Nanobody design against a RelE/ParE family toxin

The target was a type II toxin-antitoxin system RelE/ParE family toxin from Mucilaginibacter terrigena.

Target sequence: MLEGKKQVDAYSIKLDKLFKESFDIIAISPEIGKPTDFPLVRIKIIRDYLIYYRTMDDAIEILTVLDSRRAPKKLDL

Starting nanobody, numbered sequentially along the chain: QVQLVESGGGLVQAGASLRLSCAASGSISDNDVYRMGWYRQAPGKQRELVAAINSDDGYTNYADSVKGRFTISRDRAKNMVYLQMNSLKPEDTAVYYCNFRRFYLLGTEDSWGQGTQVTVSS

In silico complex, binder last:
């Protein structure tokens, strides 16, 4: 239990850092994601994850992050 | 609509190499977010992921059973994806299908090739 919990916590920390770095990249260059049919909403795939975000004048809003390897899911907006 | 054509399958002996190719054509926009990859299905078994590669960052994924032996790559200009299969084993025998998975805001769309047979004899 303790050993397995430590391994899970380390993985969660590594994944959290990946998302933060990805969000920083998007914030610096919001056009890096691809446009969608929904106004101002873009999609960027980074490694295993799809990042859906909305561009604003001075910011971006992360709408959701989905696993690109799983079965199709709808985005709840 | 995306059409996929696989090639490169065949009969080989264990330990040999093969290279599969998949050509994608049809409605593919620079604005599309998608993954291309290879799945395989042996008789009586479920279709399983072998390898996949992302449209944007080129990140790759492999099934554990093929890591270190198979390499997926792509030619972006030609909309081609390749699977280099080294150190083939009899358990790699299957029909190999090219897959194009496009991601939309409200869902995904899968396109499949007709498949190419790979047979590895002992």

All structures and effects described here came from computation, and none was measured in an experiment.

1. The first round changed the nanobody's D to S at position 56, in CDR2, and T to W at position 108, in CDR3. The starting design had no reliable placement on the target, so neither old residue had known partners. Predicted affinity was lower with the pair. The variant could not be placed reliably either, leaving no contacts to explain the result.

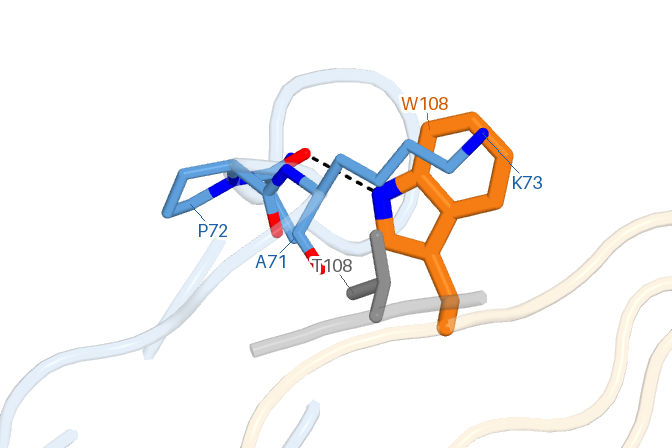
T to W at position 108 near target A71, P72 and K73, with the old side chain gray, the new one orange and target residues blue. Dashes in these pictures mark polar contacts in a single prediction; the description keeps to bonds found in a majority of the models.

2. Again from the starting design, the change was N to Y at position 54, in CDR2, where no contacts could yet be assigned. It was expected to hurt. A small amide had become a large aromatic ring, but the binding geometry remained uncertain and offered no explanation.

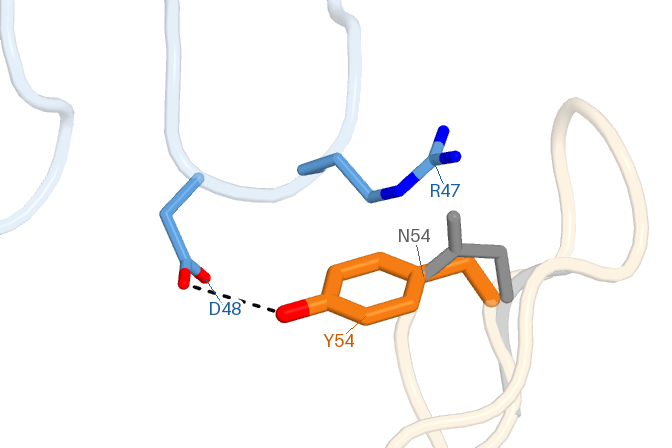
N to Y at position 54 near target R47 and D48, with the old binder laid onto the new pose.

3. This round combined two CDR3 changes, R to T at position 101 and L to H at position 106, both still without known partners. Predicted affinity was much higher, and the variant became the parent sequence. The model now showed a defined complex, in which the backbone of H106 hydrogen-bonded to the backbone of target L75, while T101 made no consistent target contact. The pair may have helped CDR3 adopt a suitable shape, but neither change could be credited alone.

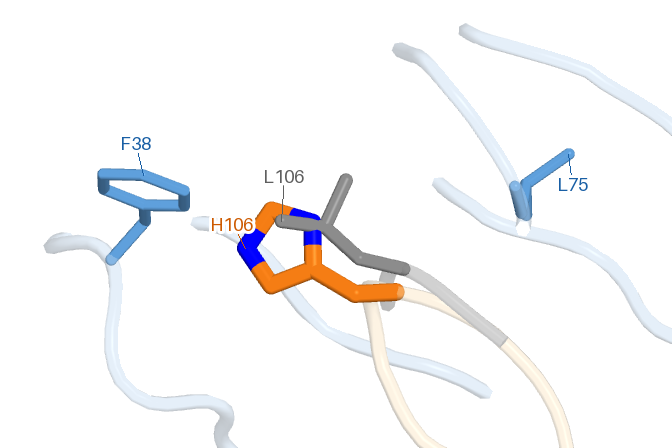
L to H at position 106, beside target F38 and L75.

4. In CDR1 came D to R at position 32. The aspartate had only grazed target K34. This change was expected to hurt badly, and the complex was no longer modelled with confidence. A positive charge near that lysine may have been repelled, suggesting that charge can matter even where direct contact is slight.

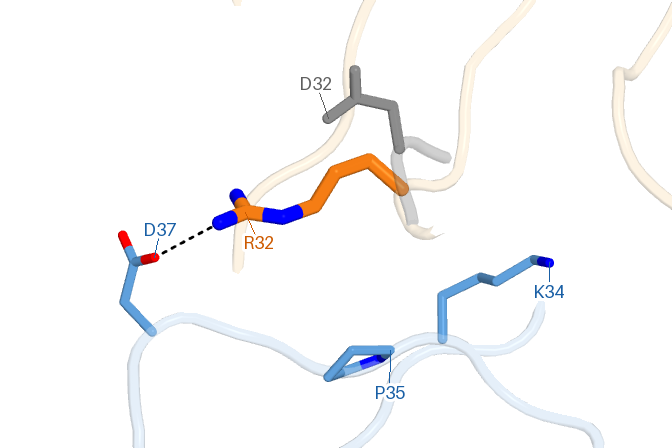
D to R at position 32, near target K34, P35 and D37.

5. Next, D to S at position 56 was tested alone. In the parent sequence, this CDR2 aspartate formed a salt bridge with target K44 and lay against I45. Predicted affinity was far lower, and no dependable binding geometry emerged. Serine is shorter and uncharged, so it probably could not replace the attraction to this basic part of the target.

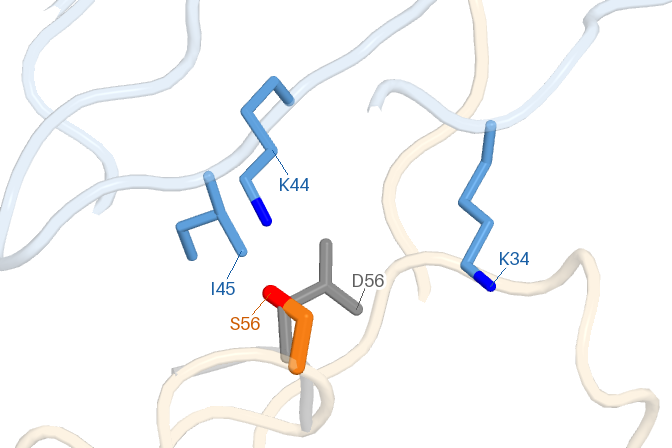
D to S at position 56, near target K34, K44 and I45.

6. The change here was N to L at position 54. The asparagine rested on target I45 and hydrogen-bonded to the backbone of R47. Leucine was expected to hurt greatly, and the nanobody's placement became uncertain. Although similar in size to asparagine, leucine has no polar side-chain atoms, and the likely cost was the bond to the target backbone.

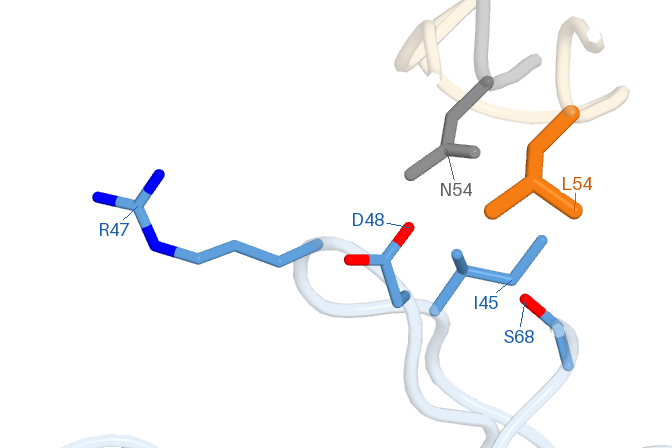
N to L at position 54, among target I45, R47, D48 and S68.

7. This round made a conservative CDR1 change, R to K at position 35. The arginine lay against target S68 and hydrogen-bonded to it, including to its backbone. Predicted affinity was higher, and K35 joined the parent sequence. The lysine kept a hydrogen bond to S68 and now leaned on I45. Its slimmer tip may have fitted better between a polar and a hydrophobic neighbor while preserving the charge.

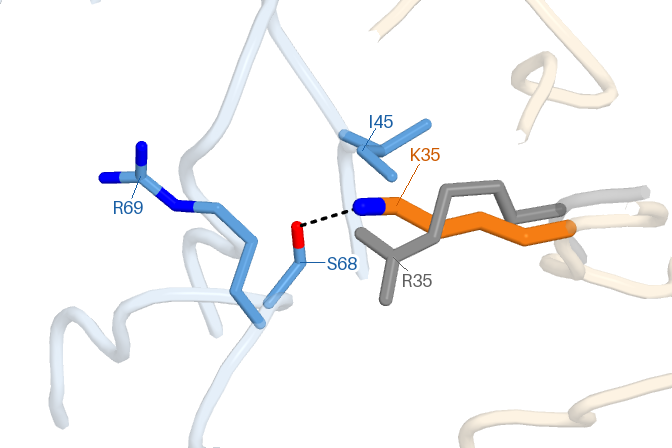
R to K at position 35, beside target I45, S68 and R69.

8. In CDR3, the change was Y to G at position 104. The tyrosine's contact was a hydrogen bond from its backbone to target Y52. The change was expected to help and was carried forward. Glycine retained the same bond, so the contacts did not explain the gain. Possibly the ring had crowded the site, or glycine's flexibility let the loop settle more comfortably.

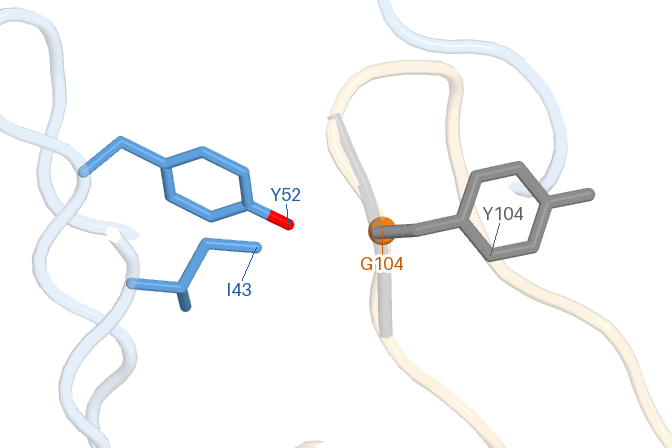
Y to G at position 104, near target I43 and Y52.

9. Two changes were made together in CDR2, D to E at position 57 and N to Y at position 61. D57 hydrogen-bonded to the backbone of target R47, and N61 to target D48. Predicted affinity was essentially unchanged, and the parent sequence stayed. E57 had no persistent contact, while Y61 and the nanobody's L49 lay against target R69. The nanobody's Y59 gained packing and a hydrogen bond with D48, but its K35 lost the bond to target S68. Gains and losses apparently balanced.

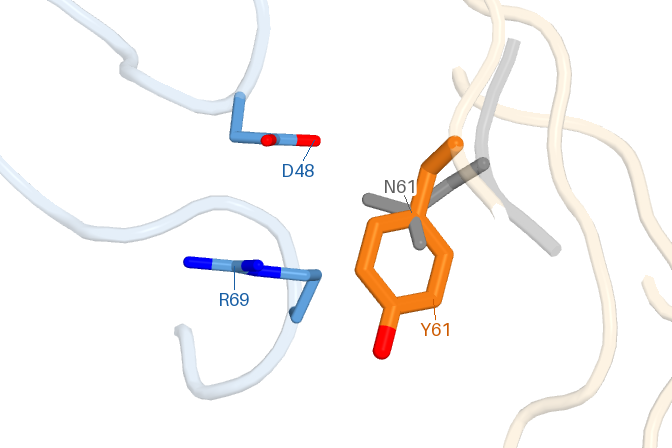
N to Y at position 61, beside target D48 and R69.

10. The next round tried N to V at position 54, replacing the asparagine that touched target I45 and bonded to the R47 backbone. The result was a much lower predicted affinity. Valine still met I45, and the nanobody's Y59 gained contact with target D48, but the hydrogen bond to R47 was gone. Together with the tyrosine and leucine results, this suggested a need for a compact polar side chain here.

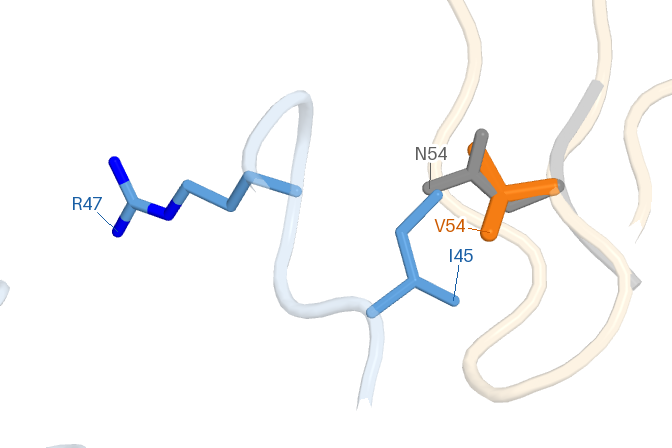
N to V at position 54, beside target I45 and R47.

11. A methyl group was added in CDR3 by changing G to A at position 107. The glycine lightly brushed target P72, K73, K74 and L75. The change was expected to hurt. Alanine still brushed K73 to L75, and the nanobody's L105 gained contact with target L77. However, neighboring T108 lost its packing on target A71 and its backbone hydrogen bond with P72. Even a small side chain seemed to disturb how the loop lay along this stretch.

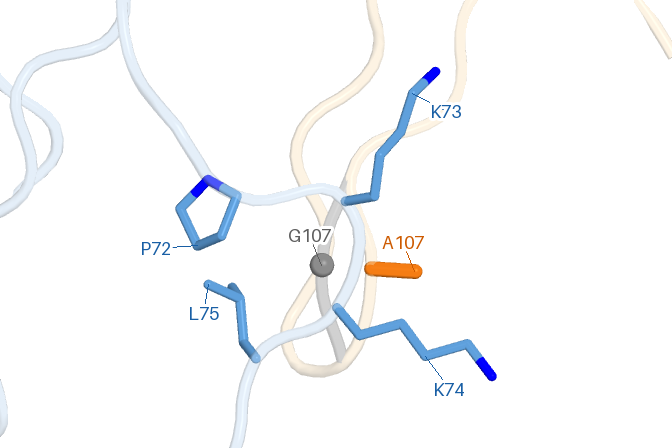
G to A at position 107, alongside target P72, K73, K74 and L75.

12. Back in CDR1, the change was N to G at position 31, where the asparagine sat against target P35. Predicted affinity came out far lower. Glycine only skimmed target K34, and the nanobody's F103 lost its contact with target S68. Removing the side chain probably took away support at P35 and loosened CDR1, with effects that reached CDR3.

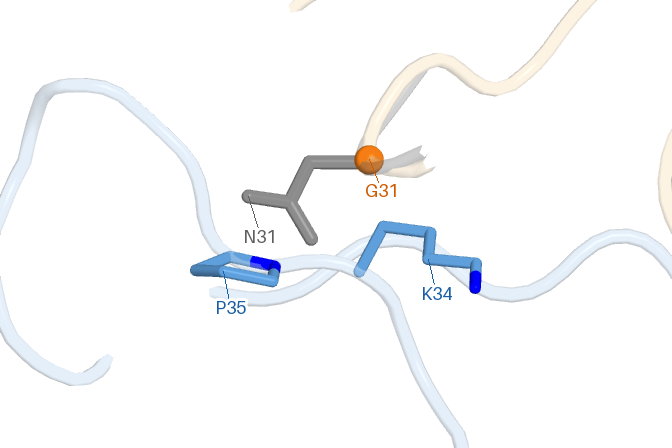
N to G at position 31, near target K34 and P35.

13. This round paired N to Y at position 31 with G to D at position 107. N31 rested on target P35, and G107 skimmed P72 through L75. Together they were expected to hurt. Tyrosine preserved the P35 contact and aspartate grazed K73 to L75, but the nanobody's T108 again lost its packing on A71 and its backbone bond with P72. The resemblance to the alanine variant pointed toward position 107, although the tyrosine's own effect was not isolated.

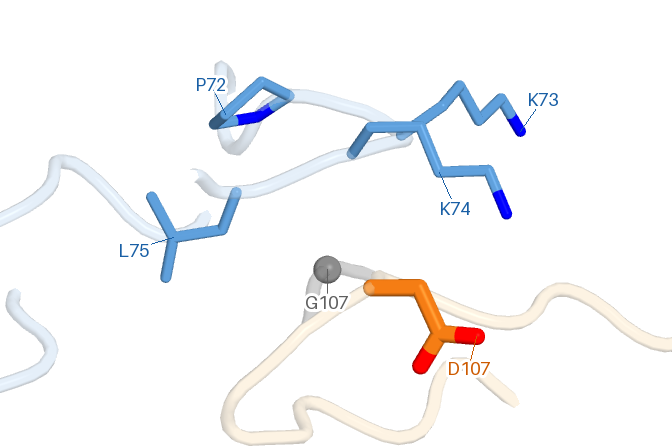
G to D at position 107, alongside target P72, K73, K74 and L75.

14. The change was F to K at position 103, in CDR3. The phenylalanine ring nestled against target L50, S68 and A71. Predicted affinity was much lower with lysine. The nanobody took a different position on the target, and K103 found no lasting partner. A flexible, charged chain was probably a poor substitute for a flat ring on this largely nonpolar patch.

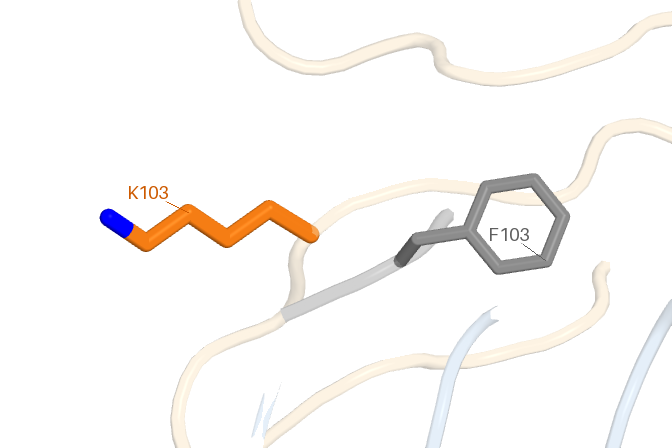
F to K at position 103, with the old binder laid onto the new pose and no target residue drawn.

15. Adjacent residues were changed together, F to N at position 103 and G to L at position 104. F103 covered target L50, S68 and A71, while the G104 backbone bonded to Y52. The pair was expected to hurt severely, and no trustworthy complex was obtained. Loss of the ring, renewed bulk at position 104, or both could have been responsible.

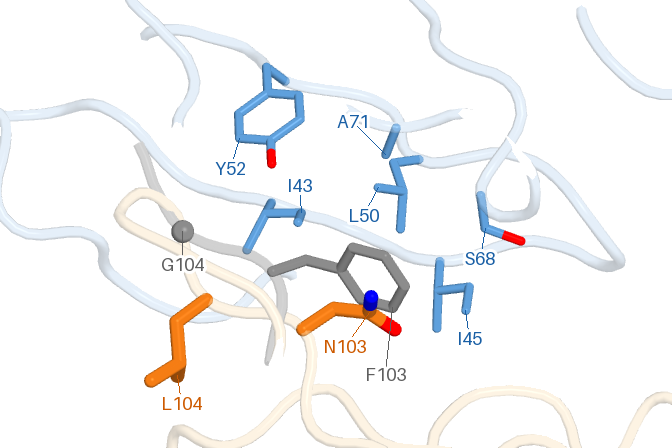
F to N at position 103 and G to L at position 104, among target I43, I45, L50, Y52, S68 and A71.

16. Then came F to Y at position 103, adding a hydroxyl to the ring that met target L50, S68 and A71. Predicted affinity stayed about the same, and the parent sequence kept phenylalanine. Tyrosine preserved those contacts and added a hydrogen bond to the S68 backbone. The ring seemed to be what mattered, and the new bond may only have repaid the cost of taking the hydroxyl out of water.

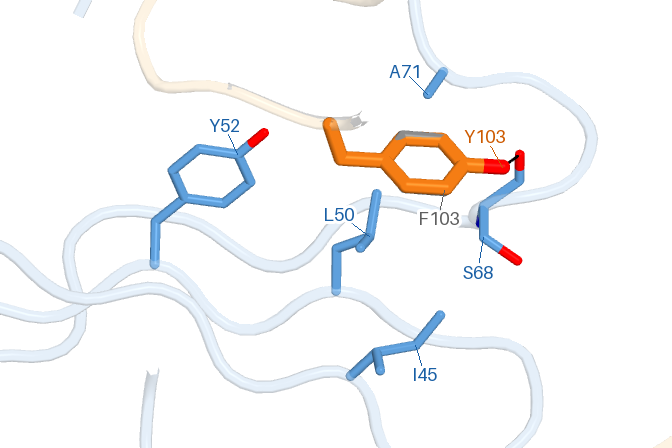
F to Y at position 103, among target I45, L50, Y52, S68 and A71.

17. Both changes in this round lay in CDR1, D to E at position 32 and K to Q at position 35. D32 made glancing contact with target K34, and the nanobody's K35 hydrogen-bonded to target S68. Predicted affinity was lower. E32 grazed K34 as before, whereas Q35 only brushed I45 and S68. The missing hydrogen bond was a plausible cause, though the two changes were not tested separately.

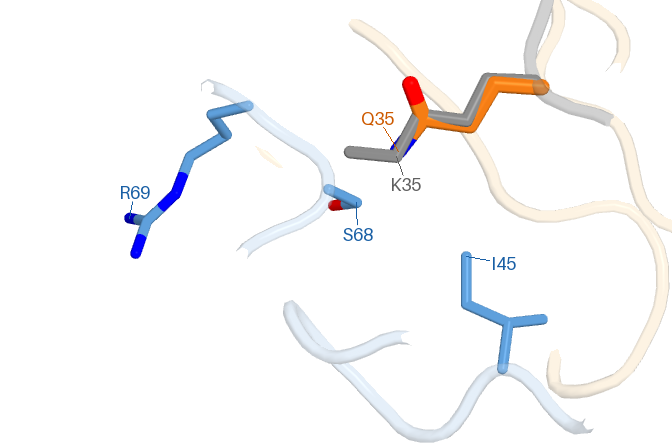
K to Q at position 35, near target I45, S68 and R69.

18. This round combined F to H at position 103 with L to R at position 105. F103 lay on target L50, S68 and A71, and L105 on T36 and F38. The combination was expected to hurt greatly, and the model could no longer place the nanobody reliably. Both changes put more polar groups where hydrophobic side chains had packed, which probably weakened the CDR3 interface, but their shares were unknown.

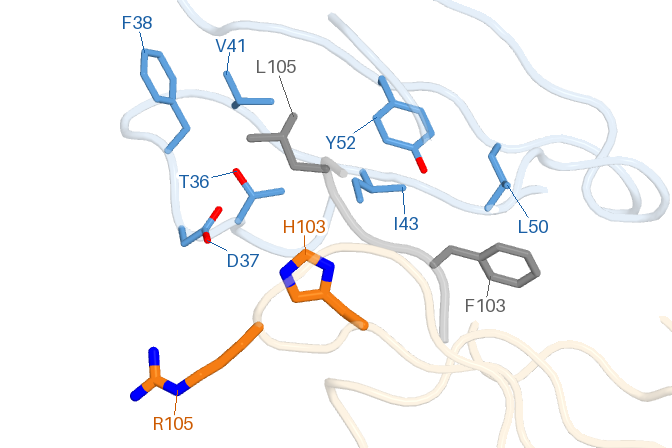
F to H at position 103 and L to R at position 105, with the variant laid onto the earlier design's pose near target T36, F38, L50 and Y52.

The best design was the parent sequence established in round 8. It carried R to K at position 35, R to T at position 101, Y to G at position 104 and L to H at position 106. Its predicted affinity was much higher than that of the starting design, and its interface was modelled with confidence.

Final sequence: QVQLVESGGGLVQAGASLRLSCAASGSISDNDVYKMGWYRQAPGKQRELVAAINSDDGYTNYADSVKGRFTISRDRAKNMVYLQMNSLKPEDTAVYYCNFTRFGLHGTEDSWGQGTQVTVSS

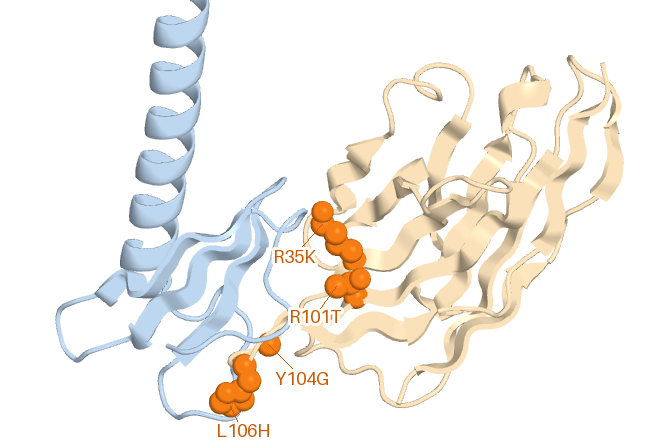
The whole final complex, with the target pale blue, the binder pale orange and side chains that differ from the start as orange spheres.

For this target, the predictions favored a CDR3 that combined hydrophobic packing with backbone hydrogen bonds. Position 103 called for phenylalanine or tyrosine against target L50, S68 and A71, and the nanobody's L105 covered target T36 and F38. Glycine was preferred at position 104, whose backbone bonded to target Y52, and at position 107. T101 and H106 were favored as a pair. The backbones of H106 and T108 bonded to target L75, P72 and K73, and the nanobody's D110 formed a salt bridge with K73.

In CDR1 and CDR2, the predictions favored a side chain at position 31 to meet target P35, lysine at 35 to bond with S68, and asparagine at 54 to meet I45 and the R47 backbone. Aspartate was preferred at 32 and 56, near the target's lysines, although the D56 salt bridge was absent from the final model. The nanobody's V33 also packed against target K34, I43 and I45 but was never varied, while positions 57 and 61 tolerated a joint change.

The changes to avoid, according to the predictions, were glycine at 31, arginine at 32, hydrophobic or bulky residues at 54, serine at 56, loss of the six-membered ring at 103, and an added side chain at 107.